Interface substitutions in an antibody Fv against a TrfB repressor domain

The starting design is an antibody Fv modelled across the helices and connecting loop of a TrfB transcriptional repressor protein domain-containing protein from Gammaproteobacteria. All structures and outcomes here come from computational prediction, and none from experiment.

Target: MNEEYIRALVTLTRSTSEPTLCAVIEHVCYGESQEKAALKHGVKQEAVARLTTRIKKLDAQVTEISKLKK

Starting design: VH: EVQLVQSGGGLVKPGGSLRLSCAASGIIFFISSMSWVRQAPGKGLEWVSVIYLQDEIYYADSVKGRFTISRDNSKNTLYLQMNSLRAEDTAVYYCARLRYPKSGTYALDYWGQGTLVTVSS VL: DIQMTQSPSSLSASVGDRVTITCRASQSIGDSLNWYQQKPGKAPKLLIYAADNLESGVPSRFSGSGSETEFTLTISSLHPDDFATYYCQQSFNWKSQTFGQGTKVEIK

Folding the sequences together gives this model.
Amino acid sequence: MNEEYIRALVTLTRSTSEPTLCAVIEHVCYGESQEKAALKHGVKQEAVARLTTRIKKLDAQVTEISKLKK
Amino acid sequence: EVQLVQSGGGLVKPGGSLRLSCAASGIIFFISSMSWVRQAPGKGLEWVSVIYLQDEIYYADSVKGRFTISRDNSKNTLYLQMNSLRAEDTAVYYCARLRYPKSGTYALDYWGQGTLVTVSS
Amino acid sequence: DIQMTQSPSSLSASVGDRVTITCRASQSIGDSLNWYQQKPGKAPKLLIYAADNLESGVPSRFSGSGSETEFTLTISSLHPDDFATYYCQQSFNWKSQTFGQGTKVEIK
């Protein structure tokens, strides 16, 4: 997943803080650990974990939905 | 190619209102964070406002309560509504996009051409 | 608000000179510091992001260094195209993205 795609997935969710989104992008796109990314952006690791899990679920859902557009 | 094309500037009397527009092309606008930055004649750059994803918005203290940043994703356009204008608001106003670099630091990577706002009697 | 203070306010230099501009933050900002170049009548241009990362298309004679509260922009050998005003900007406080007051680099 790339940053632009993650940002697009987040628009399908309830509001999330900009620092948490930044931390998730560093974790998912650039391989930083959740704990280190959370510390860097001043958020809790649990918030990074929750948003990461939700993004992965959304990606799986979007992937299945996209099969129906043909 | 990214372009930020600005419009809506001009001359206005103190206490008046003006709306600035910034039309974007070459970027995916609805996922972009955007800022307004101004520069008074002969002076430095002053950050004015930012709009983040899902319309999380912040203002400089000097404009809070008088200026409103907004956007219309269907038109790929950023706006700055300026009310209760004062002489000290006279400046060139720039719109700019915040790029999210992989280090987690935002930078203003694309800028509009600037729009002059003059507030005088 | 995080205050950003640049020095010097202006300087005069010749082509080929090494130029150093400093930026001081009123509190620690990690590496969340960007540098911009602005020529008269033009919009600013991003040079360096996150203290020391060169923006694509920017000549390698530009470099950034520093962290926390003290940052430096260096032009190793000044070119005619480099006579401009330079601004630092902090992006540590994502709610308020303040600029330094600028440093004007003039031809001697």

Numbering is sequential along each chain. Binder residues are marked HC (heavy chain) or LC (light chain), and unmarked residues belong to the target.

In CDR-H1, HC Phe30 and HC Ile31 cover the target helix from Glu4 to Thr11, while HC Ser33 and the HC Ile31 backbone hydrogen-bond to Arg7. CDR-H2 meets the same helix and the following loop. CDR-H3 reaches Glu3, Glu18, Cys22, Tyr30 and Lys40, and LC Trp94 rests on Glu18 and Pro19. Each trial modifies the best design so far, called the reference.

Trial 1 changes HC tyrosine 100 to lysine, HC serine 103 to asparagine and HC tyrosine 106 to leucine. Originally, the first touches Glu3 and Cys22, the second hydrogen-bonds to Lys40 through its backbone, and the third contacts Cys22 and hydrogen-bonds to Glu18. The variant ranks higher and becomes the reference. HC Lys100 lies along Cys22 and His41 and forms a salt bridge with Glu26, HC Asn103 only grazes Lys40, HC Leu106 rests against Glu18, and LC Trp94 gains contact with Ser17. The new charge pair may outweigh the lost hydrogen bonds, although no substitution is isolated.

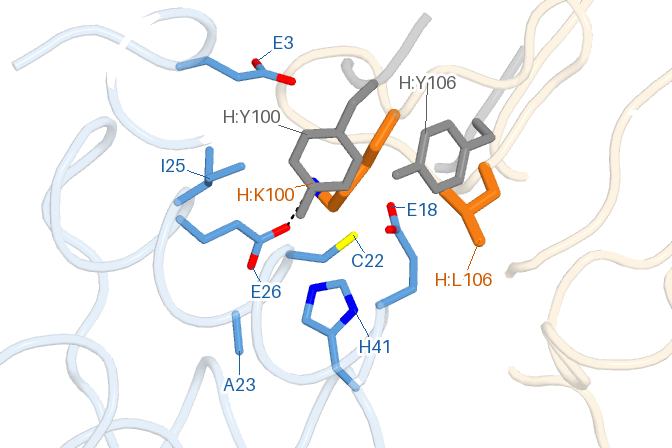
HC tyrosine 100 to lysine and HC tyrosine 106 to leucine, with old side chains gray, new ones orange, and target residues including Glu18, Cys22 and Glu26 blue. Dashes in these pictures mark polar contacts in a single prediction; the text counts only contacts that most of the models share.

Trial 2 changes HC tyrosine 52 to asparagine, removing a ring that lies against Glu18. Predicted binding is reduced. Asparagine hardly reaches Glu18, and both CDR-H1 hydrogen bonds to Arg7 disappear, suggesting that the ring helps seat the neighboring loops.

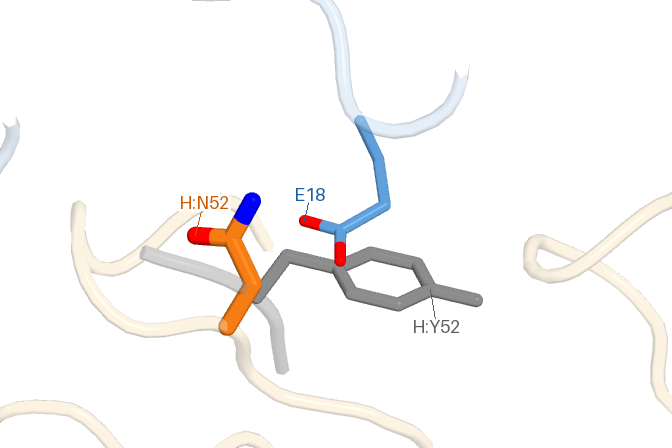
HC tyrosine 52 to asparagine, beside Glu18.

Trial 3 combines HC leucine 53 to aspartate, HC lysine 100 to tyrosine and HC glycine 104 to threonine. The leucine contacts Arg7 and Val10, the lysine pairs with Glu26, and the glycine skims Glu26 and Lys40. This design ranks far lower. It cannot be placed reliably on the target, so contacts offer no explanation.

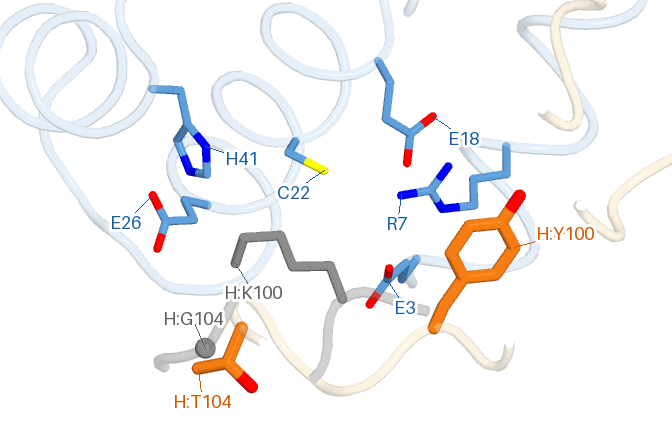
HC lysine 100 to tyrosine and HC glycine 104 to threonine, near Cys22, Glu26 and His41.

Trial 4 changes HC isoleucine 31 to tyrosine where it sits against Glu4, Arg7 and Ala8. The substitution is computed to be strongly unfavorable. Tyrosine keeps those neighbors and hydrogen-bonds to Glu4, but HC Ser33 loses its bond to Arg7. The larger ring probably disturbs the fit around that arginine.

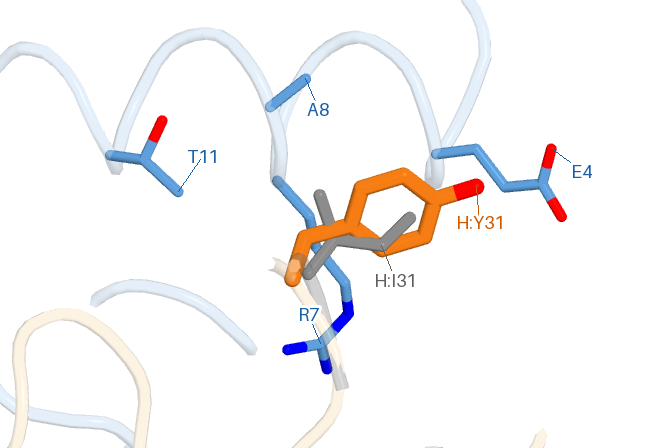
HC isoleucine 31 to tyrosine, with Glu4, Arg7 and Ala8.

Trial 5 makes three changes: HC serine 33 to alanine, HC glutamine 54 to asparagine and HC lysine 100 to phenylalanine. The old residues bond to Arg7, the Thr13 backbone and Glu26, respectively. The variant underperforms in silico. Alanine scarcely meets Arg7, asparagine bonds to the Thr13 and Arg14 backbone, and phenylalanine contacts Glu3, Arg7, Cys22 and Ile25. The new packing may not repay the loss of the Arg7 bond and the salt bridge.

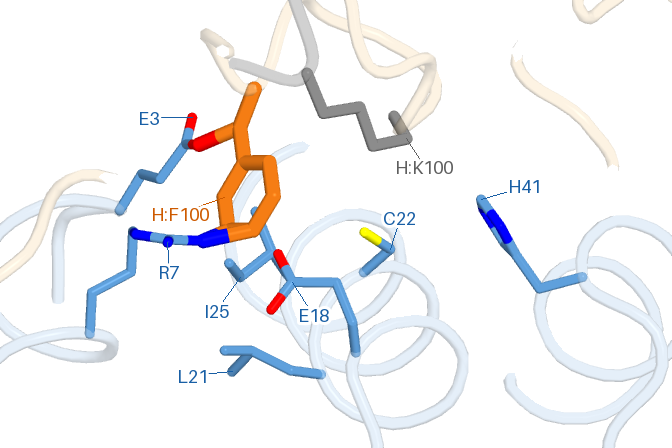
HC lysine 100 to phenylalanine, among Glu3, Arg7, Cys22 and Ile25.

Trial 6 changes HC serine 33 to lysine at Arg7, HC lysine 102 to phenylalanine at Tyr30, and LC tryptophan 94 to leucine at Ser17, Glu18 and Pro19. Predicted binding is greatly reduced, and no dependable arrangement emerges. Repulsion between HC Lys33 and Arg7 is one possible cause.

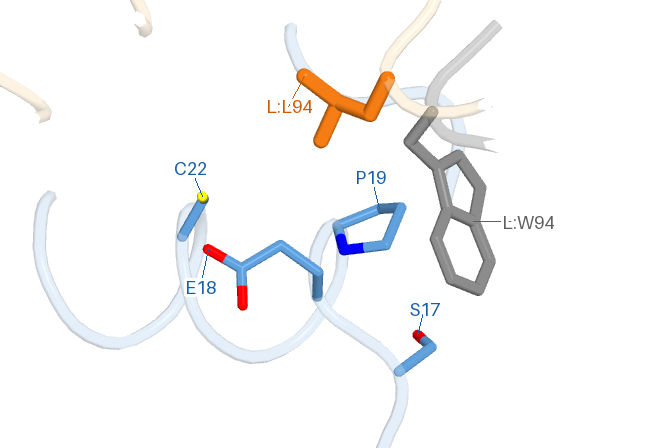
LC tryptophan 94 to leucine, beside Ser17, Glu18 and Pro19.

Trial 7 combines HC phenylalanine 30 to arginine, HC leucine 53 to valine and HC leucine 106 to tyrosine. In the reference, the first covers Ala8 and Thr11, the second Arg7 and Val10, and the third Glu18. The result ranks far lower. Its placement is too uncertain to assign contacts, though poorer nonpolar coverage of the helix could contribute.

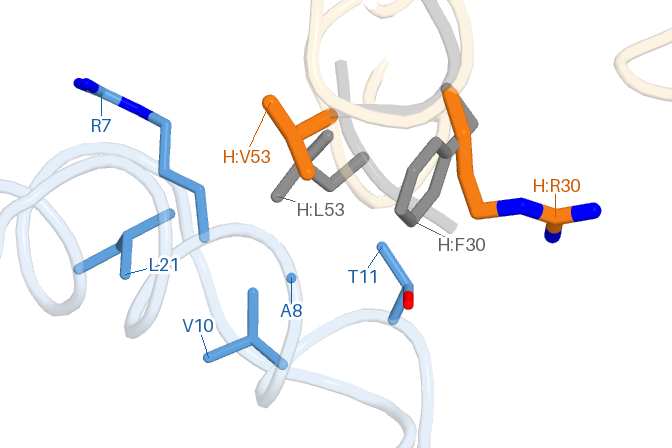
HC leucine 53 to valine and HC phenylalanine 30 to arginine, near Arg7, Ala8, Val10 and Thr11.

Trial 8 changes only HC leucine 53 to serine, at the contact with Arg7 and Val10. It underperforms by a wide margin in silico. Serine hydrogen-bonds to Arg7, but the Val10 contact, both CDR-H1 bonds to Arg7 and the HC Gln54 bond to Thr13 are lost. Leucine's nonpolar bulk appears to support the surrounding polar network.

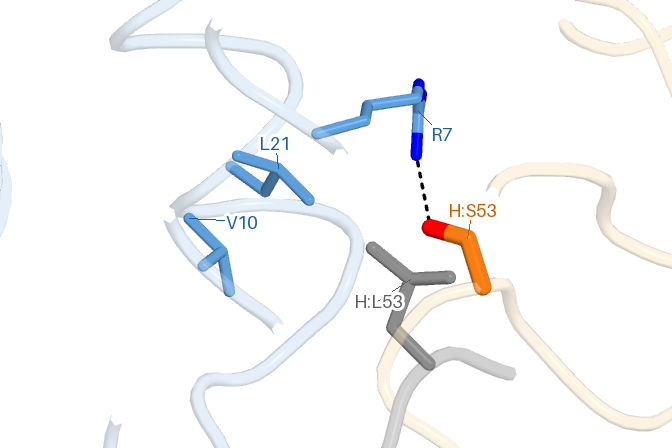
HC leucine 53 to serine, with Arg7, Val10 and Leu21.

Trial 9 changes HC asparagine 103 to lysine, at a glancing contact with Lys40. Predicted binding is essentially unchanged, and the reference stays. The new side chain is equally peripheral, which probably explains why its charge matters little.

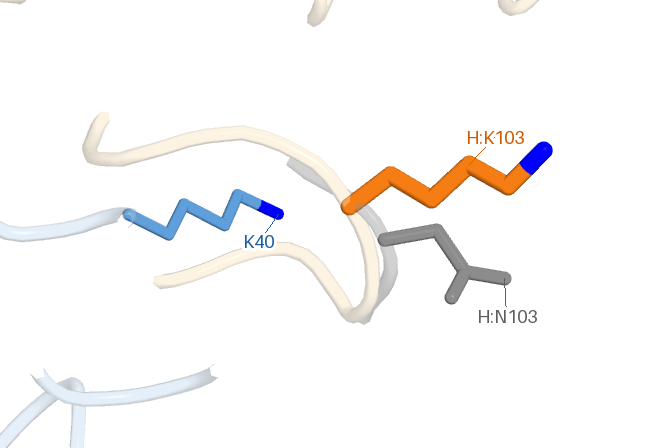
HC asparagine 103 to lysine, near Lys40.

Trial 10 changes HC tyrosine 52 to lysine, HC lysine 100 to asparagine and LC tryptophan 94 to phenylalanine. Both original rings touch Glu18, and the original lysine pairs with Glu26. The combination is computed to be highly unfavorable. Asparagine cannot form a salt bridge, but without a trustworthy model of the complex the cause remains unresolved.

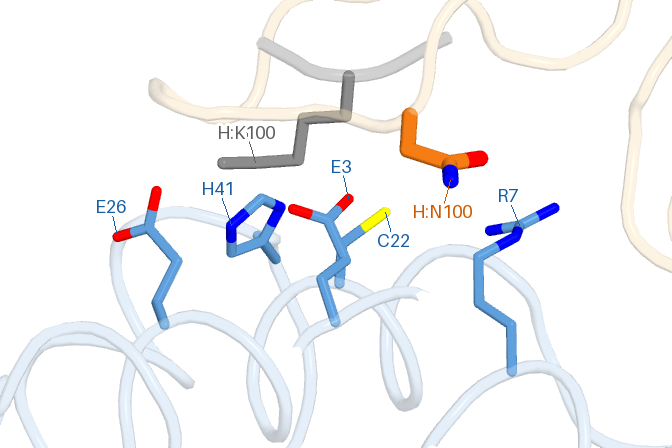
HC lysine 100 to asparagine, with Cys22, Glu26 and His41.

Trial 11 combines HC leucine 53 to serine, HC glutamine 54 to threonine and HC lysine 100 to phenylalanine, whose former partners include Val10, Thr13 and Glu26, respectively. The design ranks lower. Serine bonds to Arg7 and Glu18, threonine touches Thr16, and phenylalanine lies against Cys22, Ile25, Glu26 and His41. Losing the salt bridge and both CDR-H1 bonds to Arg7 is probably costly, although the new contacts may make the decline milder than with serine alone.

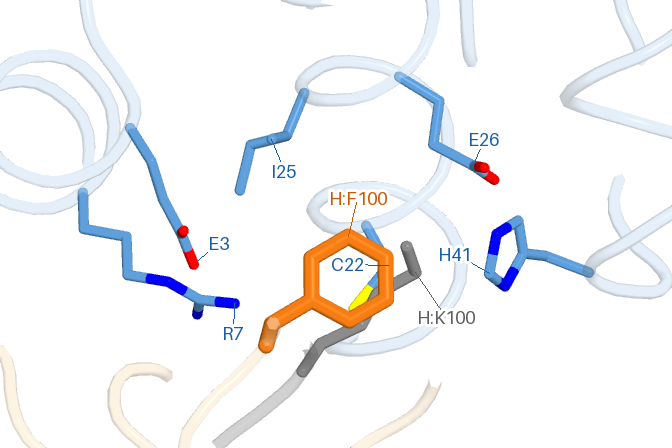
HC lysine 100 to phenylalanine, among Cys22, Ile25, Glu26 and His41.

Trial 12 changes HC leucine 53 to methionine at Arg7 and Val10, HC glutamine 54 to arginine at Thr11, Thr13 and Ser15, and HC leucine 106 to phenylalanine at Glu18. Predicted binding is sharply reduced. No reliable docking results, so crowding by the larger side chains is only a conjecture.

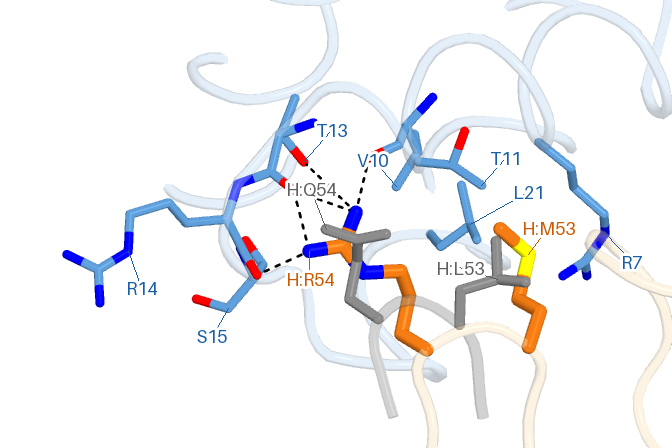
HC glutamine 54 to arginine and HC leucine 53 to methionine, near Arg7, Val10, Thr13 and Arg14.

Trial 13 changes HC isoleucine 31 to histidine, against Glu4, Arg7 and Ala8. It ranks far below the reference. Like tyrosine, histidine retains these contacts and bonds to Glu4 while HC Ser33 releases Arg7. Extra hydrogen bonds from HC Gln54 do not compensate, again suggesting that a ring fits poorly here.

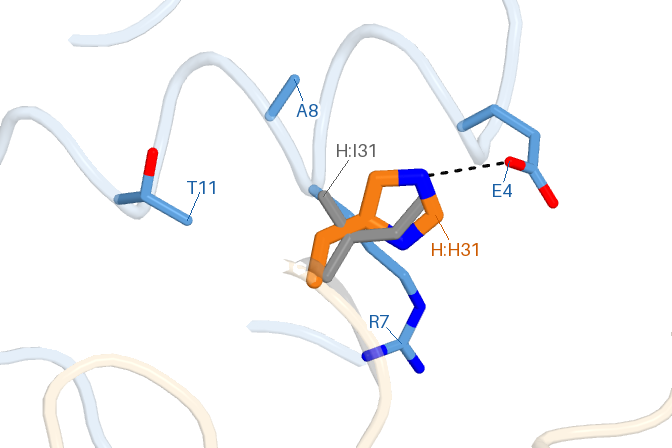
HC isoleucine 31 to histidine, with Glu4, Arg7 and Ala8.

Trial 14 changes HC glutamate 56 to glutamine, where the acid lightly brushes Ser15 through Glu18. The variant outperforms the reference in silico and replaces it. Glutamine hydrogen-bonds to Ser15 and the Thr16 backbone, and HC Gln54 gains a bond to the Val10 backbone. The amide likely relieves repulsion from Glu18 while supplying a hydrogen-bond donor that glutamate lacks.

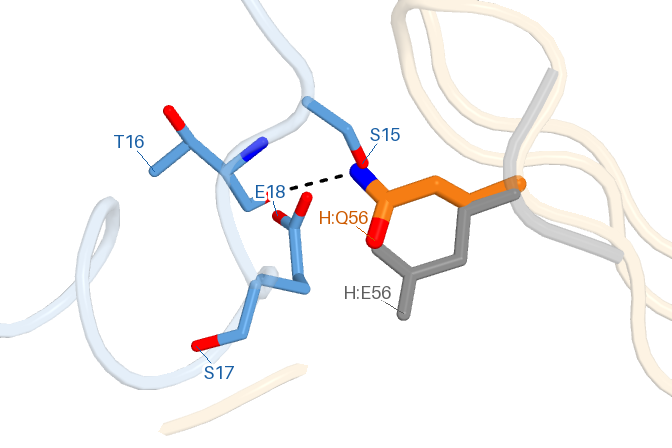
HC glutamate 56 to glutamine, beside Ser15, Thr16, Ser17 and Glu18.

Trial 15 changes HC phenylalanine 30 to valine, over Ala8 and Thr11. The substitution is computed to be unfavorable. Valine keeps only a faint contact with Thr11 and seems too short to cover this helix face.

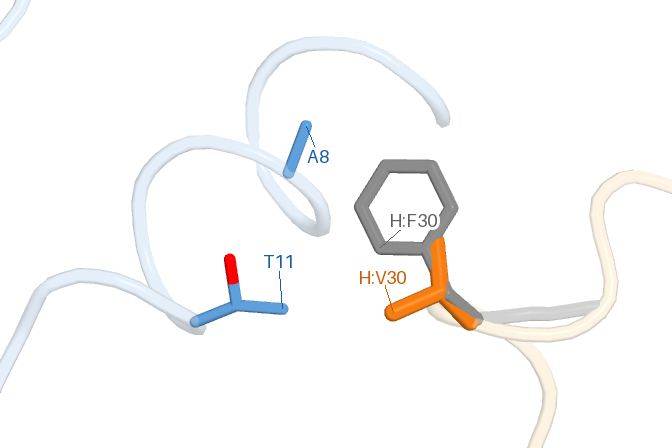
HC phenylalanine 30 to valine, with Ala8 and Thr11.

Trial 16 changes LC aspartate 31 to glutamine, at a CDR-L1 position with no persistent target contact. The two designs rank about equally, so the reference is kept. Although HC Lys100 packs less against Glu26, the glutamine also stays clear of the target, which probably accounts for the tolerance.

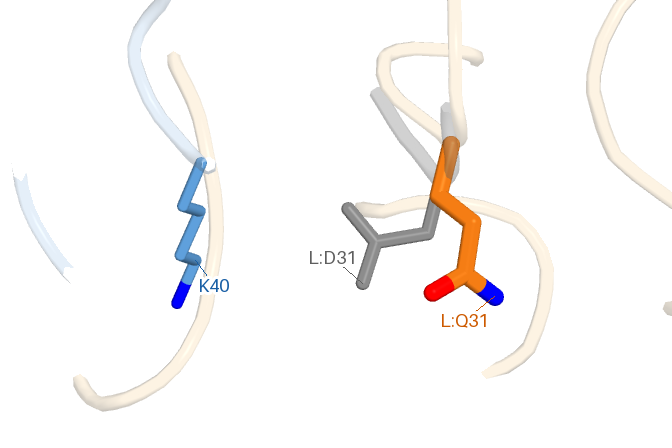
LC aspartate 31 to glutamine, shown with Lys40.

Trial 17 combines HC leucine 53 to histidine, HC glycine 104 to tryptophan and HC threonine 105 to histidine. The leucine rests on Arg7 and Val10, the glycine skims Glu26, Lys40 and His41, and the threonine grazes His41. The design ranks much lower. HC Trp104 contacts Ile25, Glu26, Tyr30 and His41, while HC His105 finds no lasting partner. HC His53 bonds to the Arg7 backbone but leaves Val10, and the CDR-H1 bonds to Arg7 and the HC Gln54 bond to Thr13 vanish. The resemblance to trial 8 implicates the loss of leucine without isolating it.

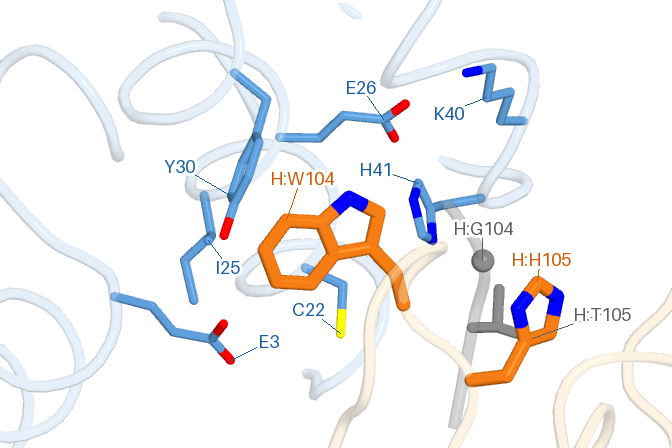
HC glycine 104 to tryptophan and HC threonine 105 to histidine, near Ile25, Glu26, Tyr30 and His41.

The best design is that of trial 14, carrying HC Gln56, HC Lys100, HC Asn103 and HC Leu106. It ranks far higher than the start, and its interface is predicted with moderate confidence.

Final design: VH: EVQLVQSGGGLVKPGGSLRLSCAASGIIFFISSMSWVRQAPGKGLEWVSVIYLQDQIYYADSVKGRFTISRDNSKNTLYLQMNSLRAEDTAVYYCARLRKPKNGTLALDYWGQGTLVTVSS VL: DIQMTQSPSSLSASVGDRVTITCRASQSIGDSLNWYQQKPGKAPKLLIYAADNLESGVPSRFSGSGSETEFTLTISSLHPDDFATYYCQQSFNWKSQTFGQGTKVEIK

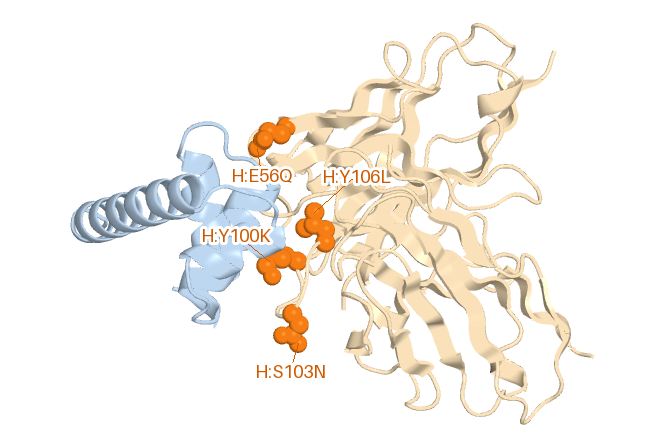
The whole final complex, with the target pale blue, the binder pale orange and side chains that differ from the start as orange spheres.

For this target, the predictions favor nonpolar coverage of the helix around Arg7: a large ring at HC 30, a branched aliphatic side chain at HC 31 and leucine at HC 53, with HC Ser33 hydrogen-bonding to the arginine. They favor neutral amides at HC 54 and HC 56 along the target loop, and tyrosine at HC 52 against Glu18. Lysine at HC 100 opposite Glu26, leucine at HC 106 and tryptophan at LC 94 complete the interface, although these, like HC 33 and HC 54, are tested only in combination. The peripheral HC 103 and LC 31 tolerate the single changes tried. The predictions disfavor rings at HC 31, smaller side chains at HC 30 and HC 52, polar residues at HC 53, an acid at HC 56, and new contacts gained at the expense of the CDR-H1 bonds to Arg7.